# Fitting a minibinder to an aromatic patch with a charged rim

How can a small protein cover exposed aromatic rings while accommodating the charged side chains around them? Rings favor nonpolar company, whereas charges need water or a polar partner. This is the problem posed by a largely helical site on the dsRNA-binding fold domain of Dicer-like protein 2 from Emericella nidulans.

Target sequence: AMQHLVHFCDTLPRQNYVEDKPEFSFERNDGGLLRAKVILPSSVNPKVRRAEGKAWWKTERAAKKEAAFYAYKALYEHGLVNDNLLPLTKSREFT

Starting minibinder, 65 residues: SNFDLAGMSPEEIFKFPIELLKIVEDLPKEDRRRIISEFRKEARGMSAENAEIFLPLLEIIASDD

Predicted structure:
Amino acid sequence: AMQHLVHFCDTLPRQNYVEDKPEFSFERNDGGLLRAKVILPSSVNPKVRRAEGKAWWKTERAAKKEAAFYAYKALYEHGLVNDNLLPLTKSREFT
Amino acid sequence: SNFDLAGMSPEEIFKFPIELLKIVEDLPKEDRRRIISEFRKEARGMSAENAEIFLPLLEIIASDD
Repeated sequence: AMQHLVHFCDTLPRQNYVEDKPEFSFERNDGGLLRAKVILPSSVNPKVRRAEGKAWWKTERAAKKEAAFYAYKALYEHGLVNDNLLPLTKSREFT
Repeated sequence: SNFDLAGMSPEEIFKFPIELLKIVEDLPKEDRRRIISEFRKEARGMSAENAEIFLPLLEIIASDD
């Protein structure tokens, strides 16, 4: 999984019956190439919970990376990640 | 690379990693890691603000999952 996105999801407040991982799904075109979608846990702001890749990829791994990229971009643009979404961030402890 | 990381606009910083992903995902893992390491080093020439955007995106690309 994309370590930064998975780590972000692990920092979210947990509630009963709330999933704690991004979930990926895939669409296949006529050429057998893949495009991914990602859904973040339900505690994430609804405007940015879902992200979709735009390109077609040979592998699920590559497709997941693009979907994760757009999920991160959306989170960043909405102020939901700090400037250092790395395993070392301490700002998540204020929320 | 023909790209100048230090001169990238914010829009280019979000677009370039997808282009890089297309290049490196077809390469052996060792080559992909080497290329990513080179971009980490070049990112030292970016402003702190731009590096804070670029480096997490680069790490998504570097994932071996």

All structures and binding effects described here come from computation, and none from laboratory measurement.

The starting binder lays its first and third helices across target Trp57, Phe69, Tyr72 and Tyr76, while its Glu25 forms salt bridges with target Arg61 and Lys65. Every substitution is in the binder, and each variant is built on and compared with the reference, the best design so far.

## 1. Is binding impaired by Leu21 to Phe, Lys22 to Val and Pro56 to Tyr?

Yes, predicted binding is severely impaired, and the variant is dropped. In the reference, binder Leu21 and Lys22 rest against target Trp57, and binder Pro56 meets target Tyr72. The new rings may crowd these sites, but the variant cannot be placed reliably, and no single substitution can be blamed.

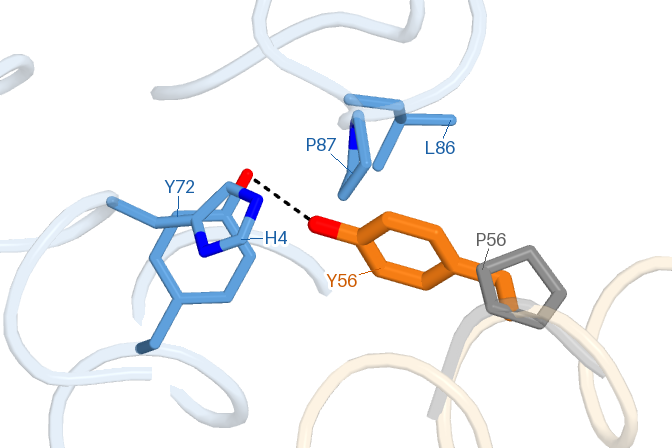
Pro56 to Tyr near target His4 and Tyr72, with the old binder laid onto the new pose, the old side chain gray, the new one orange and target residues blue. These views use one predicted model apiece and draw its polar contacts as dashes; some don't hold up in repeat predictions, and the text doesn't count them.

## 2. Does Ile18 to His raise binding?

It doesn't; predicted binding is flat, and Ile18 stays. Histidine keeps isoleucine's contacts with target Glu66 and Phe69, hydrogen-bonds to that glutamate and reaches target Tyr70. However, the binder shifts and its Asp26 loses a salt bridge to target Lys58, so gains and losses may cancel.

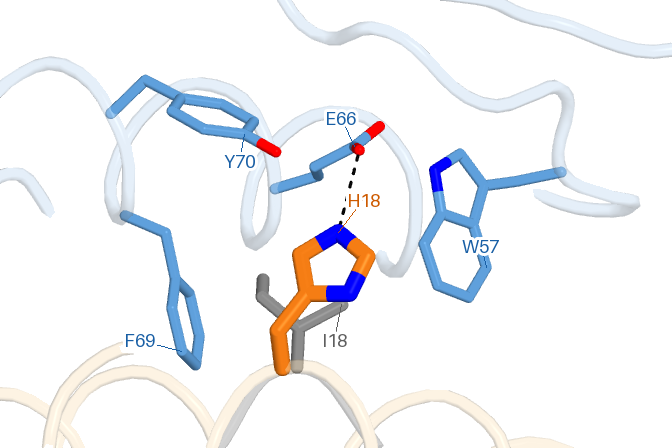
Ile18 to His beside target Glu66, Phe69 and Tyr70.

## 3. What do Leu21 to Trp, Glu25 to Gln and Pro56 to Leu do to binding?

They greatly impair predicted binding and are discarded. No dependable bound arrangement emerges. Tryptophan may be too large for leucine's place against target Trp57 and Lys65, and neutral glutamine cannot keep the salt bridges to target Arg61 and Lys65. The change beside target Tyr72 could also contribute.

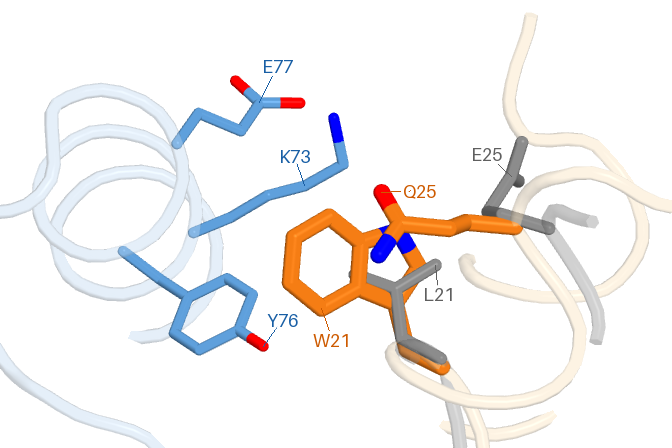
Leu21 to Trp and Glu25 to Gln, with the old binder laid onto the new pose near target Lys73, Tyr76 and Glu77.

## 4. Is binding impaired by Asp26 to Lys and Glu59 to Ala?

No, computed binding is preserved, and the reference stands. Binder position 26 gives up its salt bridge to target Lys58, while position 59 trades target His4 for Ala1. Binder Glu25 also loses its bridge to target Arg61 but gains contact with target Trp57. These particular charge pairs seem dispensable, or readily compensated.

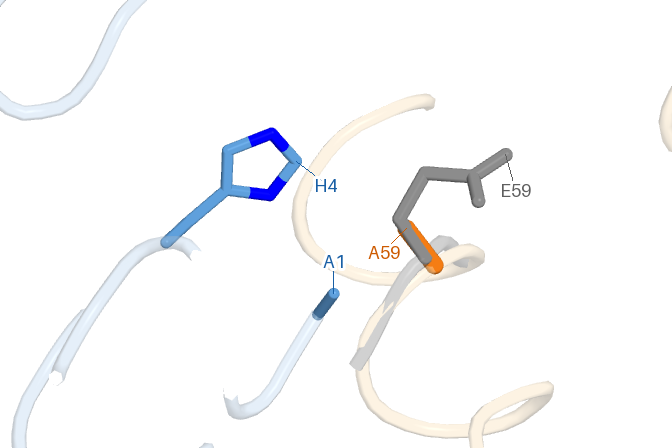
Glu59 to Ala near target Ala1 and His4.

## 5. Do Leu21 to Arg, Glu25 to Ile and Ile61 to Gln raise binding?

They don't; they sharply lower predicted binding and are rejected. The variant's placement is too uncertain to read contacts from. Plausibly, putting arginine beside target Lys65 while removing that lysine's glutamate partner turns attraction into repulsion. Binder Ile61 bonds to the same lysine through its backbone, so the effect of glutamine there is harder to judge.

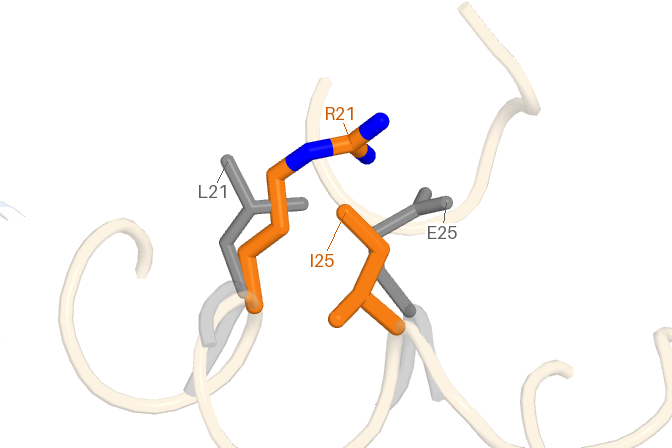
Glu25 to Ile and Leu21 to Arg, with the old binder laid onto the new pose and no target residue close enough to draw.

## 6. What does Pro56 to Met do to binding?

It leaves predicted binding essentially unchanged and is not kept. Methionine retains proline's contact with target Tyr72 and extends to target His4 and Leu85. Other contacts come and go, with binder Phe14 exchanging target Tyr76 for Tyr72, which may be why the longer reach brings no net gain.

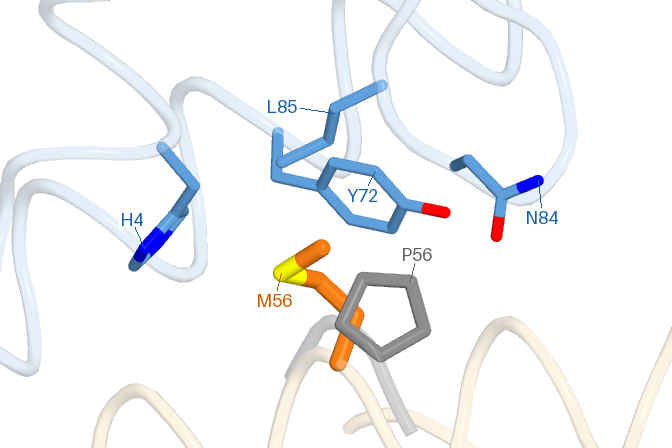
Pro56 to Met among target His4, Tyr72 and Leu85.

## 7. Is binding impaired by Glu52 to His, Leu57 to Arg and Asp64 to Lys?

Yes, modelled binding is badly impaired, and the reference holds. No trustworthy complex is found. Binder Leu57 ordinarily nestles against target Phe69 and Tyr72, where burying an arginine is probably costly. It remains only a suspect, since the changes near target Asp83 and Arg61 come with it.

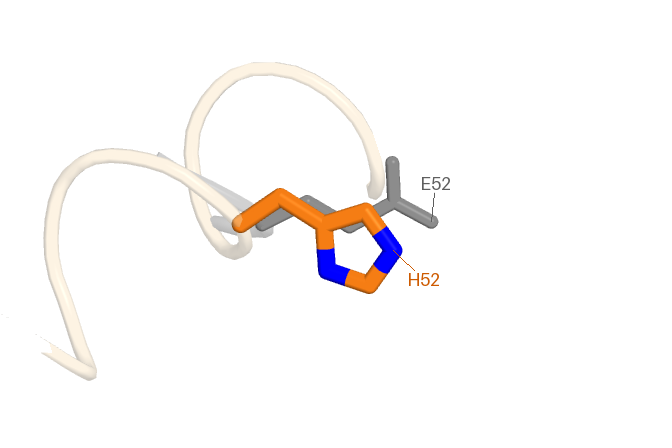
Glu52 to His, with the old binder laid onto the new pose and no target residue within drawing range.

## 8. Does Glu52 to Arg raise binding?

It does, slightly, in the prediction, and this variant becomes the reference. Glu52, on the binder's third helix, holds a negative charge close to target Asp83. Arginine keeps that contact and adds a backbone hydrogen bond with target Tyr72. Relief of repulsion is a likely contributor, although no salt bridge appears.

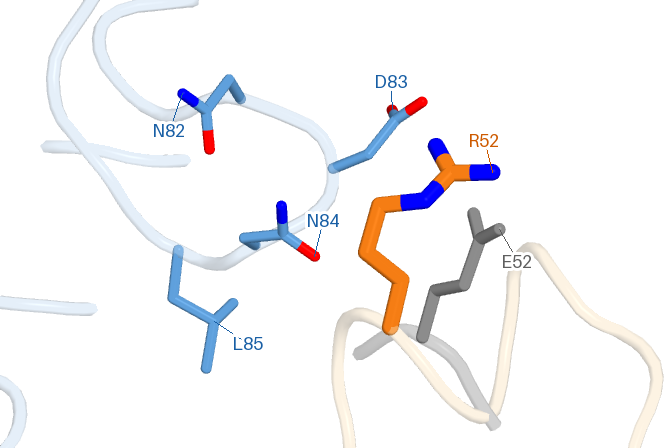
Glu52 to Arg beside target Asn82, Asp83, Asn84 and Leu85.

## 9. What do Ser1 to Gly, Ile18 to Tyr and Ser63 to Ala do to binding?

They enhance predicted binding, and all three enter the reference. On the binder's first helix, Tyr18 keeps isoleucine's neighbors and adds a hydrogen bond to target Glu66 and contact with target Tyr70. Binder position 1 has no lasting contact either way, and position 63 keeps its backbone bond to target Lys65.

Tyrosine is the likeliest contributor, though it is not tested alone. Histidine makes the same contacts in variant 2 without benefit, so the fit of the larger ring may matter beyond the hydrogen bond.

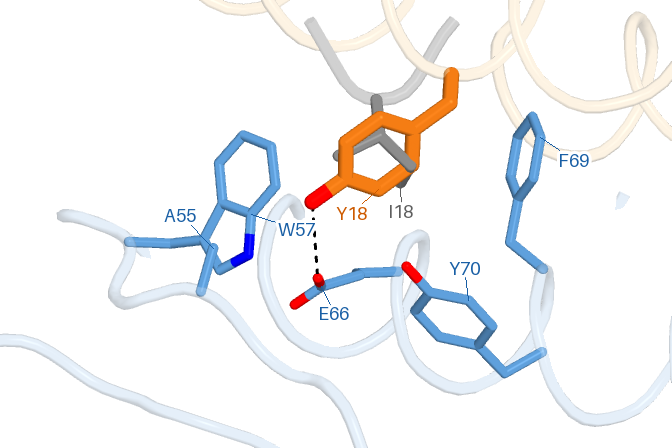
Ile18 to Tyr with target Trp57, Glu66, Phe69 and Tyr70.

## 10. Is binding impaired by Lys15 to Ala and Pro56 to Thr?

Not at all; predicted binding is enhanced, and both join the reference. Binder position 15 has no stable target partner before or after. Threonine keeps proline's contact with target Tyr72 but loses target Leu86. Meanwhile, binder Phe14 reaches target Tyr72, binder Glu49 hydrogen-bonds to target Tyr76, and binder Arg52 loses its backbone bond.

The third helix may settle differently, but removing proline is not a sufficient explanation, since methionine brings no gain there. Ala15 could also help by stabilizing the binder's first helix.

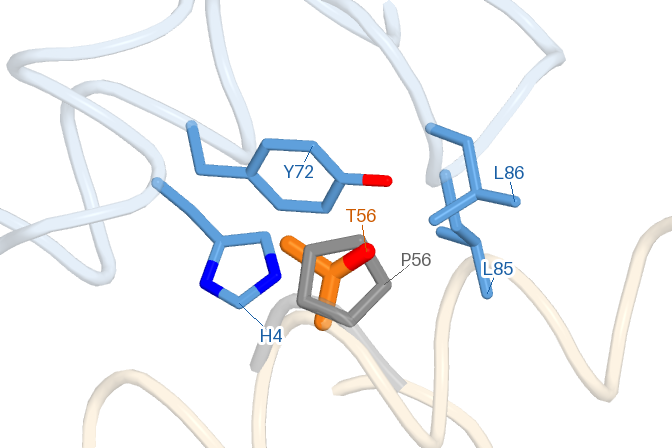
Pro56 to Thr near target Tyr72, Leu85 and Leu86.

## 11. Do Lys22 to Arg, Gly45 to Ala and Glu59 to Ala raise binding?

They don't; computed binding is flat, and none is kept. Arginine leans on target Trp57 as lysine does, binder position 45 stays out of the interface, and binder Ala59 only grazes target Ala1 and Leu86. The new side chains appear to offer little extra.

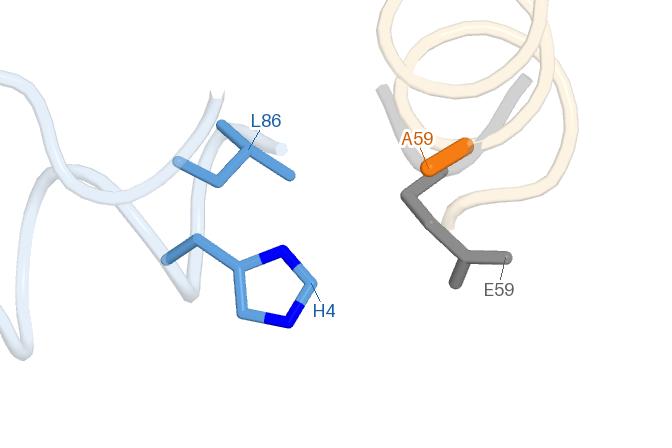
Glu59 to Ala with target His4 and Leu86.

## 12. What does Glu59 to Ala do to binding on its own?

It leaves predicted binding about the same, so binder Glu59 remains. The glutamate has no persistent partner, and alanine merely brushes target Cys9 and Leu12. Binder Arg40 gains a salt bridge to target Asp10, while binder Ala63 loses its backbone bond to target Lys65, possibly an even trade.

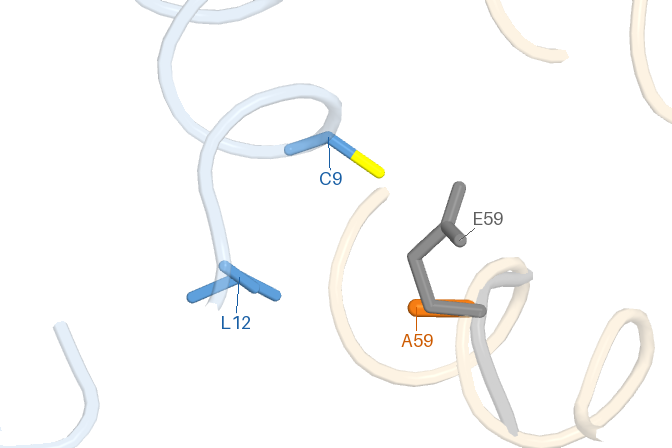
Glu59 to Ala near target Cys9 and Leu12, with the old binder laid onto the new pose.

## 13. Is binding impaired by Leu55 to Tyr and Ala63 to Phe?

No, modelled binding is preserved, though neither is adopted. Neither side chain at binder position 55 engages the target consistently. Phe63, in the binder's tail, keeps the backbone bond to target Lys65 and adds contact with target Met2. Contact between potentially mobile chain ends may be worth little.

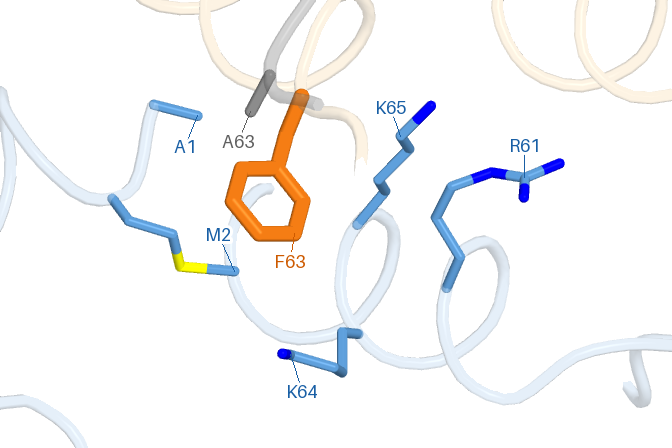
Ala63 to Phe near target Met2, Arg61 and Lys65.

## 14. Does Leu27 to Met raise binding?

It doesn't; predicted binding stays level, and leucine is retained. This binder loop position has no sustained target contact with either side chain. New contacts elsewhere, with target Pro87 and Met2, bring no evident benefit.

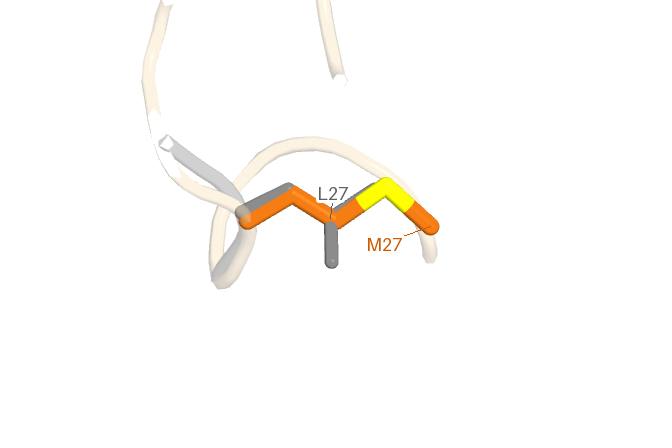
Leu27 to Met, with no target residue near enough to show.

## 15. What do Tyr18 to Ile and Asp26 to Asn do to binding?

They strongly impair predicted binding, and the reference is kept. Isoleucine still touches target Phe69 and Tyr70 but loses both the hydrogen bond and the packing with target Glu66. Binder position 26 only skims target Lys58 in either form and tolerates lysine in variant 4. That points to the loss of tyrosine, without isolating it.

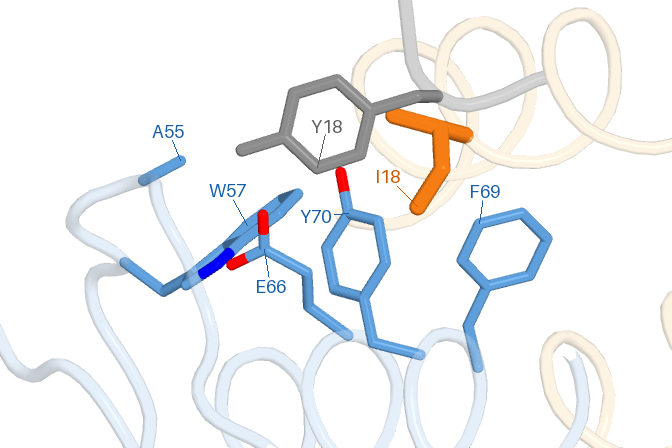
Tyr18 to Ile beside target Glu66, Phe69 and Tyr70.

## 16. Is binding impaired by Lys22 to Arg alone?

No, it is predicted to be preserved, and the reference keeps lysine. Both long, positive side chains lie against target Trp57 and seem interchangeable there, in agreement with variant 11.

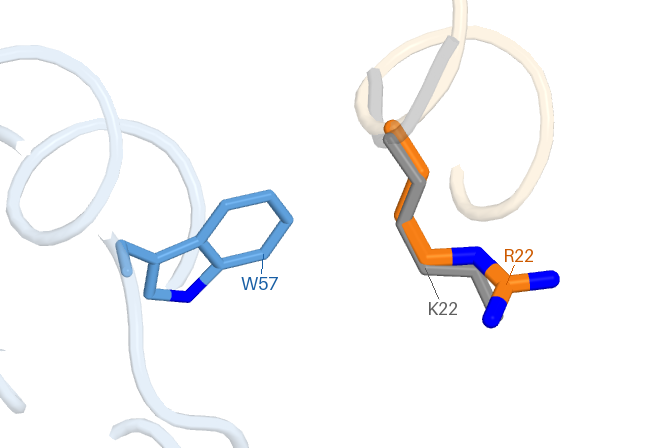
Lys22 to Arg beside target Trp57.

## Which design comes out best, and what does this target want?

Variant 10 is the best, with predicted binding far better than the start and an interface modelled with moderate confidence. It carries Ser1 to Gly, Lys15 to Ala, Ile18 to Tyr, Glu52 to Arg, Pro56 to Thr and Ser63 to Ala.

Final sequence: GNFDLAGMSPEEIFAFPYELLKIVEDLPKEDRRRIISEFRKEARGMSAENARIFLTLLEIIAADD

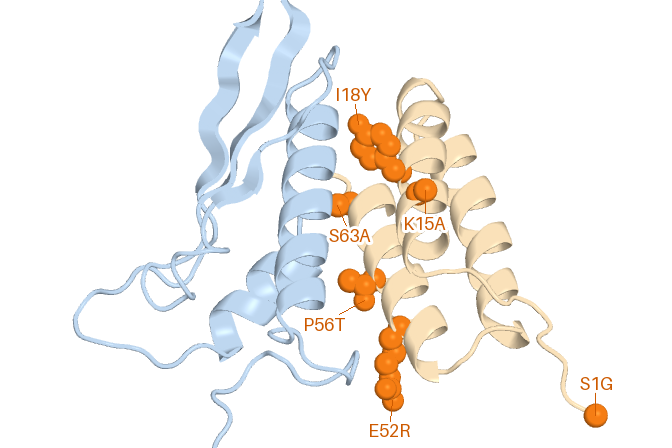
The final complex, with the target pale blue, the binder pale orange and side chains that differ from the start shown as orange spheres.

The predictions favor a nonpolar center, with binder Phe14, Ile53 and Leu57 covering the patch formed by target Phe69, Tyr72 and Tyr76. At binder position 18 they favor tyrosine, which can both meet the target's rings and hydrogen-bond to its Glu66. Target Lys65 is surrounded by nonpolar contact from binder Leu21 and Ile60, the negative charge of binder Glu25, and backbone bonds from binder positions 61 and 63.

At the rim, the predictions slightly prefer arginine to glutamate at binder position 52, beside target Asp83. They also favor binder Thr56 against target Tyr72, at least together with binder Ala15.

They argue against combinations that put bulk or charge at binder position 21, remove the acid at 25, put charge at 57 or give up the tyrosine at 18, although each warning rests on variants with several substitutions. Extra contacts around the periphery bring little predicted benefit.